The target is arsenate reductase.

Target sequence: MENKKTIYFLCTGNSCRSQMAEAWGKQYLGDKWNVYSAGIEAHGVNPNAIKAMNEVNIDITNQTSDIIDANILNRADLVVTLCSHADAVCPSTPPHVNRVHWGFDDPAGKEWPEFQRVRDEIGERIKRFSETGE

Starting binder sequence: SKMTKEERKKYIRENMDEIAEFYADENFEMLEELAKKDKKNFEKRYKRFLKISLKYEFGPYLNEEEIEELLKKVKKEVNKKGYFERLSQ

Predicted starting complex, target first:
Amino acid sequence: MENKKTIYFLCTGNSCRSQMAEAWGKQYLGDKWNVYSAGIEAHGVNPNAIKAMNEVNIDITNQTSDIIDANILNRADLVVTLCSHADAVCPSTPPHVNRVHWGFDDPAGKEWPEFQRVRDEIGERIKRFSETGE
Amino acid sequence: SKMTKEERKKYIRENMDEIAEFYADENFEMLEELAKKDKKNFEKRYKRFLKISLKYEFGPYLNEEEIEELLKKVKKEVNKKGYFERLSQ
Repeated sequence: MENKKTIYFLCTGNSCRSQMAEAWGKQYLGDKWNVYSAGIEAHGVNPNAIKAMNEVNIDITNQTSDIIDANILNRADLVVTLCSHADAVCPSTPPHVNRVHWGFDDPAGKEWPEFQRVRDEIGERIKRFSETGE
Repeated sequence: SKMTKEERKKYIRENMDEIAEFYADENFEMLEELAKKDKKNFEKRYKRFLKISLKYEFGPYLNEEEIEELLKKVKKEVNKKGYFERLSQ
């Protein structure tokens, strides 16, 4: 009997970085992990995140912007915070939940190349995790 | 010099037609990219993208029914300009 592990990507608004991470996570980790994302707040999916992922042929228009779900948080195997604010204010997790911080620049309000750069950095980080476990 | 949230809500509601006309061109590059990648489904995917984009920009000011009203107006403007027909060729 095989259960997938659960990974939970967290940002402040669940608008950009965590949406990109969910998309890359589903691509690289989806065989072995249930992949979710959330924010401290739910600000809607940033259309530039959609455009950036569309450039790499990933359609995220079915992804939603959500606040942290305590049920997912408590059963996660790995919680990944993607910004310092989310890392600082993330609710307490049970002892079995591993927590790591993979910080990335916030592309919101910046020029288009910043969205592309952050997209690619997140993708590379998740690919490395898929290959190494770290 | 900055509008209050209530002033912005009023402005948006009173100017939906003008906003829709402007917004019909705002994301044309995305429409072009979708058409290049997926001739079969680009129109449906673009309409879905438009809804998300309008909710992101106007969601702080408009409820769901008002977002749907604005979306219908944007779609009407895109159709009026012939973009879907032009890019489906």

All structures and binding outcomes described here come from computer prediction, and none has been measured.

The first round tries Arg45→Ile on the starting minibinder, which is our reference, the best design so far. Arg45 sits on the binder's second helix, where it hydrogen-bonds to the target's Asn54 and forms a salt bridge with its Asp59. The predicted grip stays about as it was. Isoleucine gives up both polar interactions but rests against Asp59, while the binder's Arg48 picks up the target's Asn62. These gains may offset the losses, and the reference is unchanged.

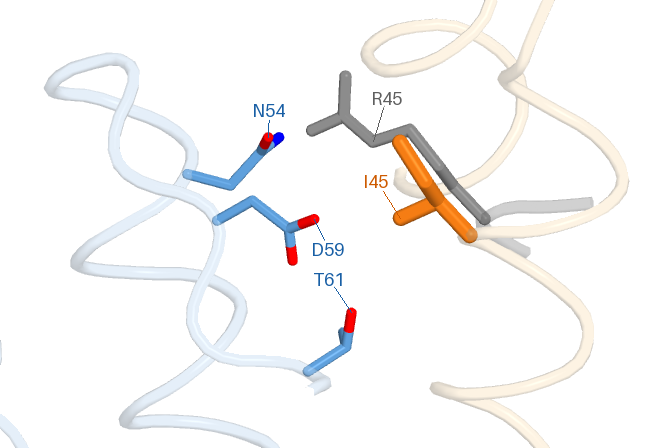
Arg45→Ile beside Asn54, Asp59 and Thr61, with the old side chain in gray, the new one in orange and the target's residues in blue. These views use one predicted model apiece and draw its polar contacts as dashes; some don't hold up in repeat predictions, and the text doesn't count them.

Next comes Lys37→Met + Arg48→Tyr. Lys37, on the first helix, lies against the target's Asn54 and hydrogen-bonds to its Asn57. Arg48, on the second, pairs with the target's Asp59 and hydrogen-bonds to its Thr61. The combination is predicted to be highly unfavorable for binding, and the binder finds no convincing position on the target. Removing both positive charges from this polar patch is a plausible cause, though we can't divide the blame.

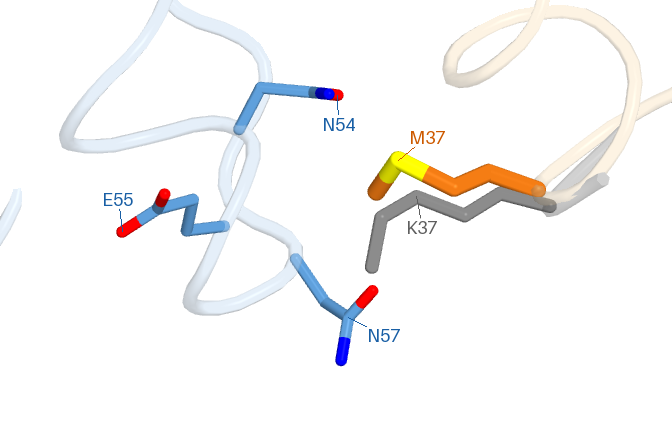
Lys37→Met near the target's Asn54, Glu55 and Asn57, with the variant laid onto the earlier design's pose.

Leu34→Phe enlarges a first-helix residue that only grazes the target's Asn54. Placed in the reference, it leaves predicted binding about where it was. The ring settles against Asn54 and the binder's Arg48 again reaches the target's Asn62, but the binder's Asn27 loses its hydrogen bond to the target's Lys51. It looks like an even trade, and the swap is not kept.

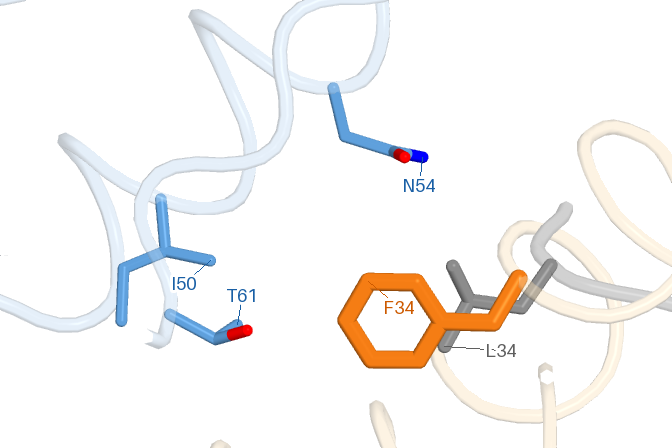
Leu34→Phe with the target's Ile50, Asn54 and Thr61.

The next round makes two swaps on the second helix, Arg45→Tyr + Phe49→Leu. Arg45 holds the target's Asn54 and Asp59, while Phe49 covers its Pro47, Ile50 and Lys51. The modelled grip loosens sharply. Tyrosine lies against Asn54, Asp59 and Thr61 without arginine's polar bonds, and leucine touches the same residues that phenylalanine did. The binder's Asn27 and Met30 also lose contacts. A bulky ring at 45 or thinner hydrophobic cover at 49 could each be responsible.

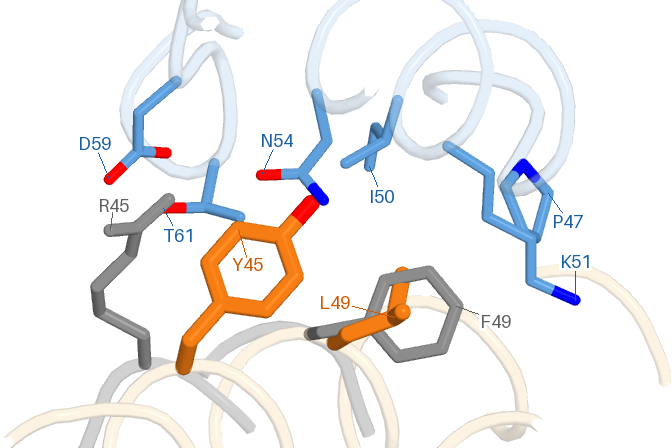
Arg45→Tyr + Phe49→Leu facing the target's Pro47, Ile50, Lys51, Asn54, Asp59 and Thr61.

Arg45→Glu reverses the charge of a side chain that pairs with the target's Asp59. This is computed to be very unfavorable for binding, and no reliable bound arrangement emerges. The likely reason is repulsion between glutamate and aspartate. Since isoleucine was tolerated here, adding a negative charge seems to cost much more than simply removing the positive one.

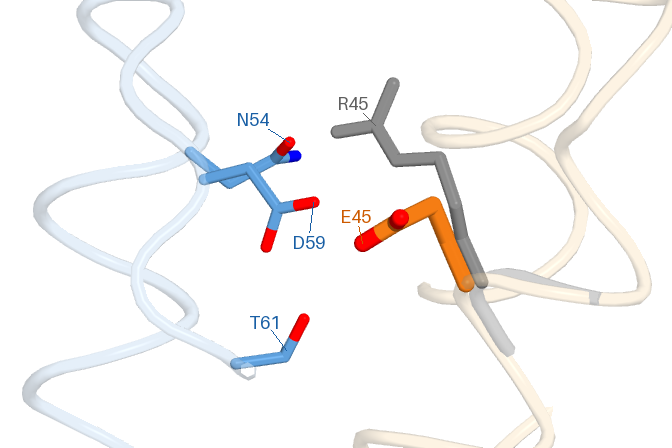
Arg45→Glu near the target's Asn54, Asp59 and Thr61, with the variant superimposed on the earlier design's pose.

Asn27→Ala + Lys37→Leu changes two polar residues on the first helix. Asn27 hydrogen-bonds to the target's Lys51, and Lys37 to its Asn57 while leaning on Asn54. In the reference, the pair shifts predicted binding unfavorably. Alanine makes no lasting contact, and leucine merely rests on Asn57. Neither side chain can hydrogen-bond, which probably accounts for the drop, although their separate costs are unknown.

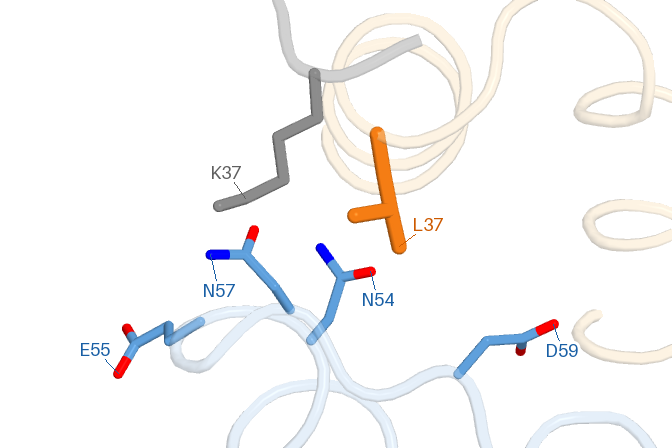
Lys37→Leu among the target's Asn54, Glu55, Asn57 and Asp59.

Ile52→His alters a second-helix residue that sits against the target's Ile50 and Thr61. The predicted grip tightens. Histidine keeps those contacts, extends to the target's Val45 and hydrogen-bonds to the backbone of its Thr61 and Gln63. The binder's Arg48 also engages Asn62, though it did that in neutral rounds too. Histidine probably suits the spot because its ring can lie on a greasy surface while its nitrogens satisfy the backbone of a loop. This design becomes the reference.

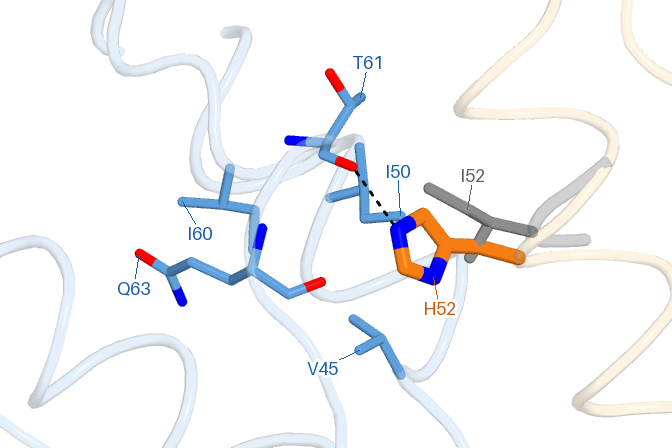
Ile52→His with the target's Val45, Ile50, Ile60, Thr61 and Gln63.

Back on the first helix, we have Leu34→Tyr + Lys37→Arg. Leu34 just brushes the target's Asn54, and in this reference Lys37 hydrogen-bonds to both Asn57 and the backbone of Asn54. The pair is predicted to be unfavorable for binding. Arginine reproduces lysine's contacts, and tyrosine only skims the target's Ile50, Asn54 and Thr61. The contacts offer no clear explanation, and both swaps are dropped.

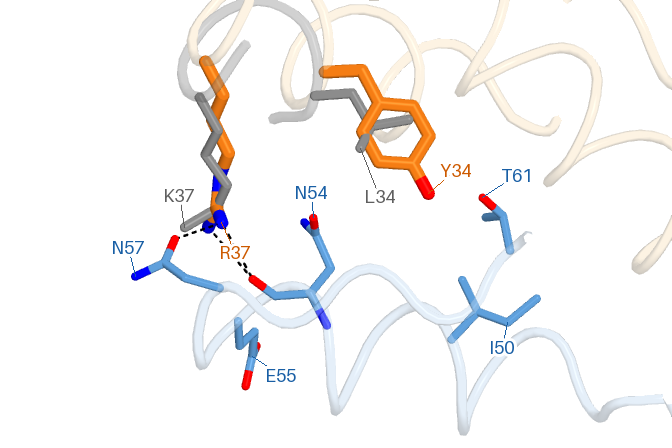
Leu34→Tyr + Lys37→Arg near the target's Ile50, Asn54, Glu55, Asn57 and Thr61.

Arg45→Ser shortens the side chain that bonds to the target's Asn54 and lies along Asp59 in a salt bridge. Introduced into the reference, it shifts computed binding for the worse. Serine manages a hydrogen bond to Asp59 and nothing else. Isoleucine, also uncharged, held its own in the starting design, so serine may simply lack the bulk to make up for the missing charge.

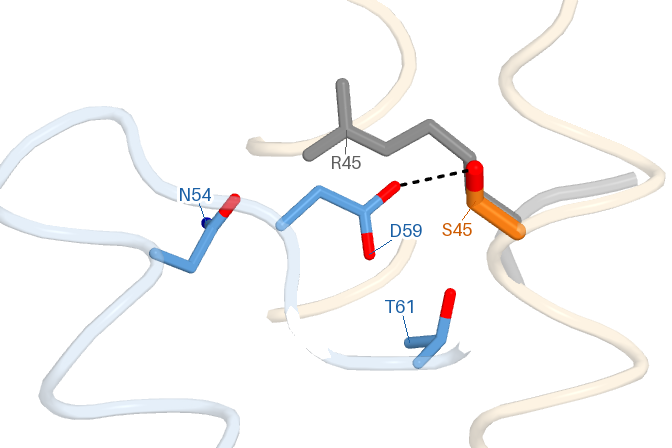
Arg45→Ser beside the target's Asn54, Asp59 and Thr61.

The following round is Leu34→Phe + Tyr56→Glu. Leu34 has only its light touch on the target's Asn54, whereas Tyr56, on the second helix, spreads across the target's Gly44 through Pro47 and hydrogen-bonds to Asn46. The predicted grip becomes far looser. Phe34 leans on Asn54 as before, but glutamate retains only Pro47, and the binder's Arg48 and His52 lose part of their hold on the loop around Thr61. Leu34→Phe alone was neutral in the starting design, so the loss of tyrosine's broad ring is the likelier cause.

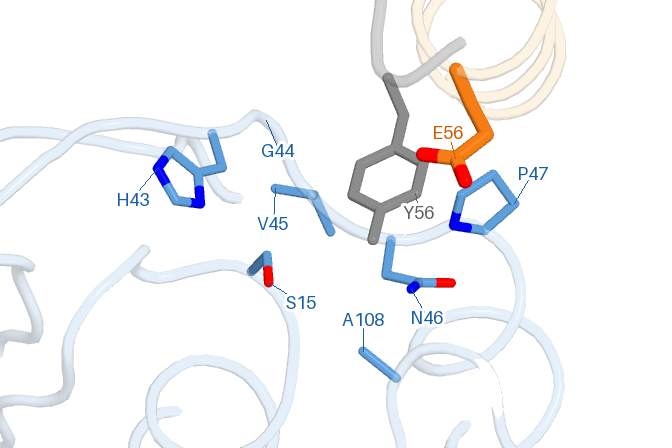
Tyr56→Glu at the target's His43, Gly44, Val45, Asn46 and Pro47.

Met30→Phe + Ser53→Ala makes one swap on each contacting helix. Met30 lies against the target's Lys51 and Asn54, and Ser53 against its Pro47. Together they are favorable for predicted binding. The new residues keep the same partners, so any explanation has to be tentative. A rigid ring may sit better on the hydrocarbon stem of Lys51, while alanine favors a helix and offers proline a nonpolar neighbor. Neither is tested alone, and both go into the new reference.

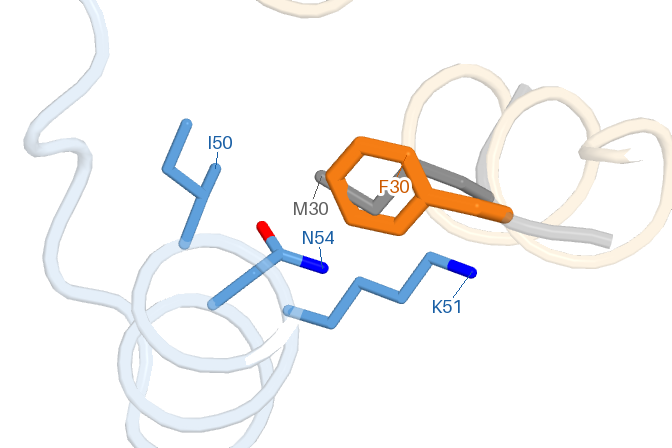
Met30→Phe against the target's Ile50, Lys51 and Asn54.

Arg45→Lys + Asn79→Glu pairs a change at the residue holding the target's Asn54 and Asp59 with one on the binder's third helix, where Asn79 has no stable contact with the target. In the reference, these shift predicted binding very unfavorably. Lysine keeps the salt bridge to Asp59 but loses Asn54, and Glu79 remains off the interface. Elsewhere, the binder's Asn27 and Arg48 lose hydrogen bonds to the target's Lys51 and Asn62. These changes do not readily explain so large a drop.

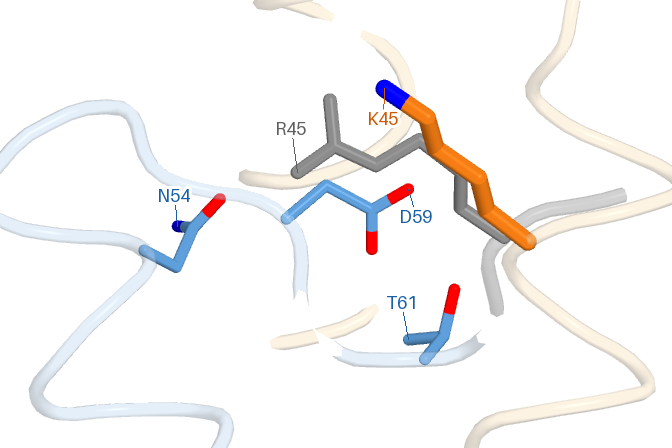
Arg45→Lys with the target's Asn54, Asp59 and Thr61.

Arg45→Lys + Glu64→Asp repeats the swap facing the target's Asn54 and Asp59, this time with a different third-helix residue that has no regular contact with the target. The modelled grip is essentially unchanged. Lysine lies against Asp59 without a salt bridge, and Asp64 gains no partner. Arginine's polar bonds appear dispensable in this setting, but with no gain the reference stays.

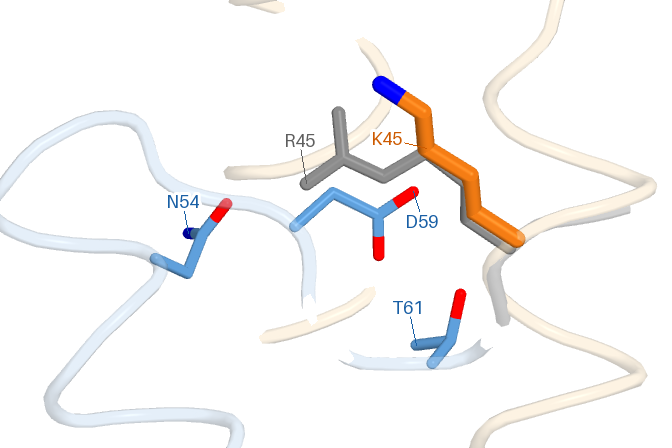
Arg45→Lys near the target's Asn54, Asp59 and Thr61.

Now Arg45→Lys is tried alone, again replacing the partner of the target's Asn54 and Asp59. It is neutral for predicted binding and is not adopted. Lysine once more just rests on Asp59, which seems to be enough. This suggests that the earlier large drop came from Asn79→Glu or from that particular combination, by a route the contacts don't reveal.

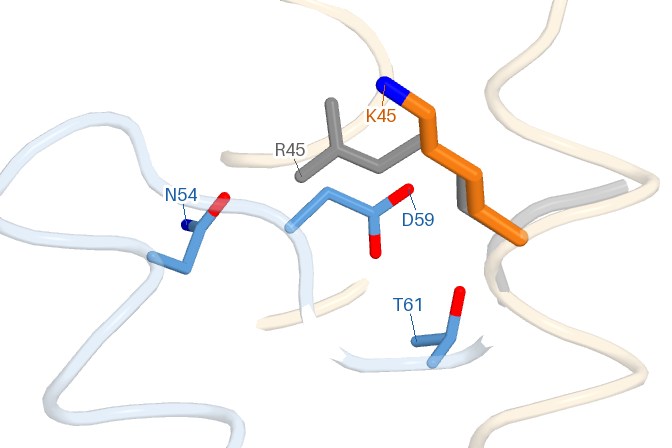
The single swap Arg45→Lys beside the target's Asn54, Asp59 and Thr61.

Lys37→Thr + Arg45→Gln replaces two charged binder residues, the first bonded to the target's Asn54 and Asn57 and the second to its Asn54 and Asp59. Placed in the reference, they move expected binding in an unfavorable direction. Glutamine still lies on Asp59 and hydrogen-bonds to it, but threonine hardly reaches Asn57, and neither holds Asn54. Lost reach at 37 is a reasonable suspect, though glutamine may contribute.

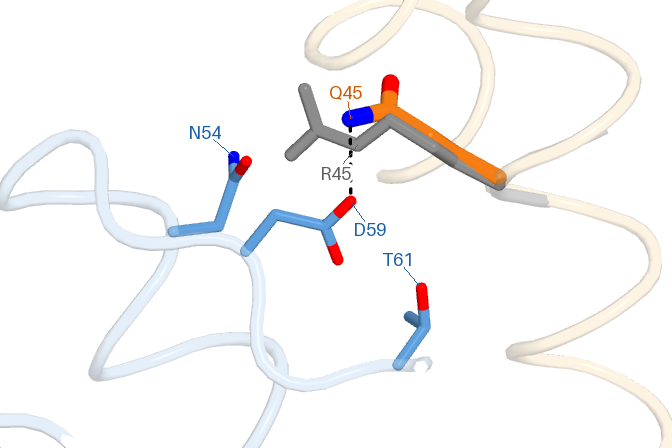
Arg45→Gln with the target's Asn54, Asp59 and Thr61.

Arg48→Ser + His52→Tyr changes neighboring turns of the second helix. Arg48 engages the target's Asp59, Thr61 and Asn62, while His52 sits on its Val45, Ile50 and Thr61 and bonds to the Thr61 backbone. The predicted grip weakens drastically, leaving no dependable picture of the complex. Serine is probably too short to do arginine's work, and tyrosine may be too large for histidine's niche. Either could unseat the binder from this loop.

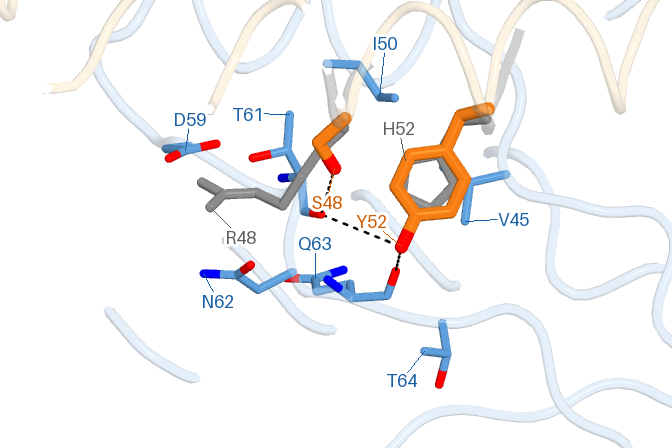
Arg48→Ser + His52→Tyr near the target's Val45, Ile50, Asp59, Thr61, Asn62 and Gln63.

Lys9→Arg swaps a first-helix residue that makes no consistent contact with the target. It is computed to be neutral for binding. Arginine stays off the interface too, and the only addition is a contact between the binder's Tyr56 and the target's Val45. Keeping the same charge at a distant site seems to matter little, and the reference stands.

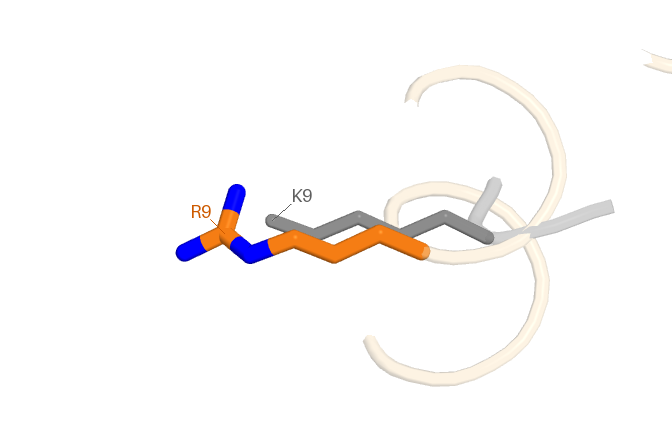
Lys9→Arg, with no target residue close enough to be drawn.

Arg13→Leu changes another first-helix residue with no lasting target contact. In the reference, it shifts predicted binding unfavorably. Leucine does not engage the target either. The binder's Tyr56 adds the target's Val45, but its Arg48 loses the salt bridge to Asp59 and the hydrogen bond to Thr61. The effect is presumably indirect, perhaps through the binder's overall charge or the way its helices sit together.

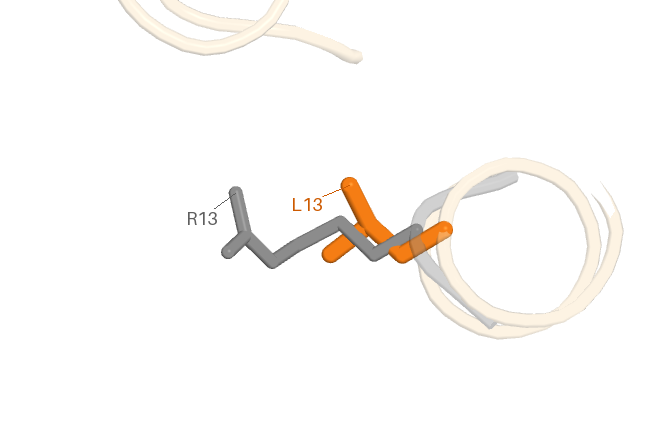
Arg13→Leu, too far from the target for any of its residues to be shown.

The best design overall carries Ile52→His + Met30→Phe + Ser53→Ala. It is predicted to bind far better than the starting design, and its interface is modelled with confidence.

Final binder sequence: SKMTKEERKKYIRENMDEIAEFYADENFEFLEELAKKDKKNFEKRYKRFLKHALKYEFGPYLNEEEIEELLKKVKKEVNKKGYFERLSQ

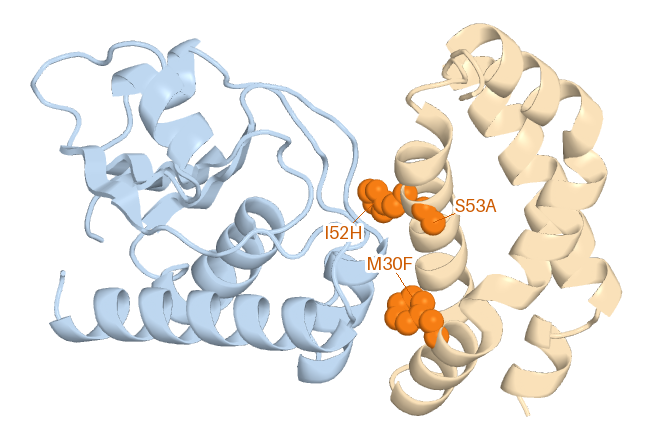
The final complex, with the target in pale blue, the binder in pale orange and the side chains that differ from the start as orange spheres.

The predictions favor a binder that covers the target's patch around Pro47 and Ile50 with rings and small nonpolar groups. On the binder's second helix, that means Phe49 over Pro47, Ile50 and Lys51, Ala53 against Pro47, and Tyr56 along the loop at Gly44 and Asn46. Histidine at binder position 52 is the best-supported improvement, combining hydrophobic contact with a hydrogen bond to the target's Thr61 backbone. On the first helix, Phe30 covers the target's Lys51 and Asn54, sharing its credit with Ala53, and Asn27 supplies a hydrogen bond to Lys51.

Along the target's polar stretch from Asn54 to Asn62, the predictions favor long, positively charged side chains. The binder's Lys37 reaches Asn54 and Asn57, and its Arg48 spans Asp59, Thr61 and Asn62. Every variant that replaced either one fared worse, though always alongside another swap. Binder position 45 is more forgiving, accepting arginine, lysine or, in the starting design, isoleucine against the target's Asp59.

The predictions argue against a negative charge or a side chain as small as serine at binder position 45, and probably against giving up the ring at 56. Extra bulk at 34 brings no computed benefit. Even positions away from the interface deserve care, since replacing the binder's Arg13 with leucine weakens predicted binding on its own.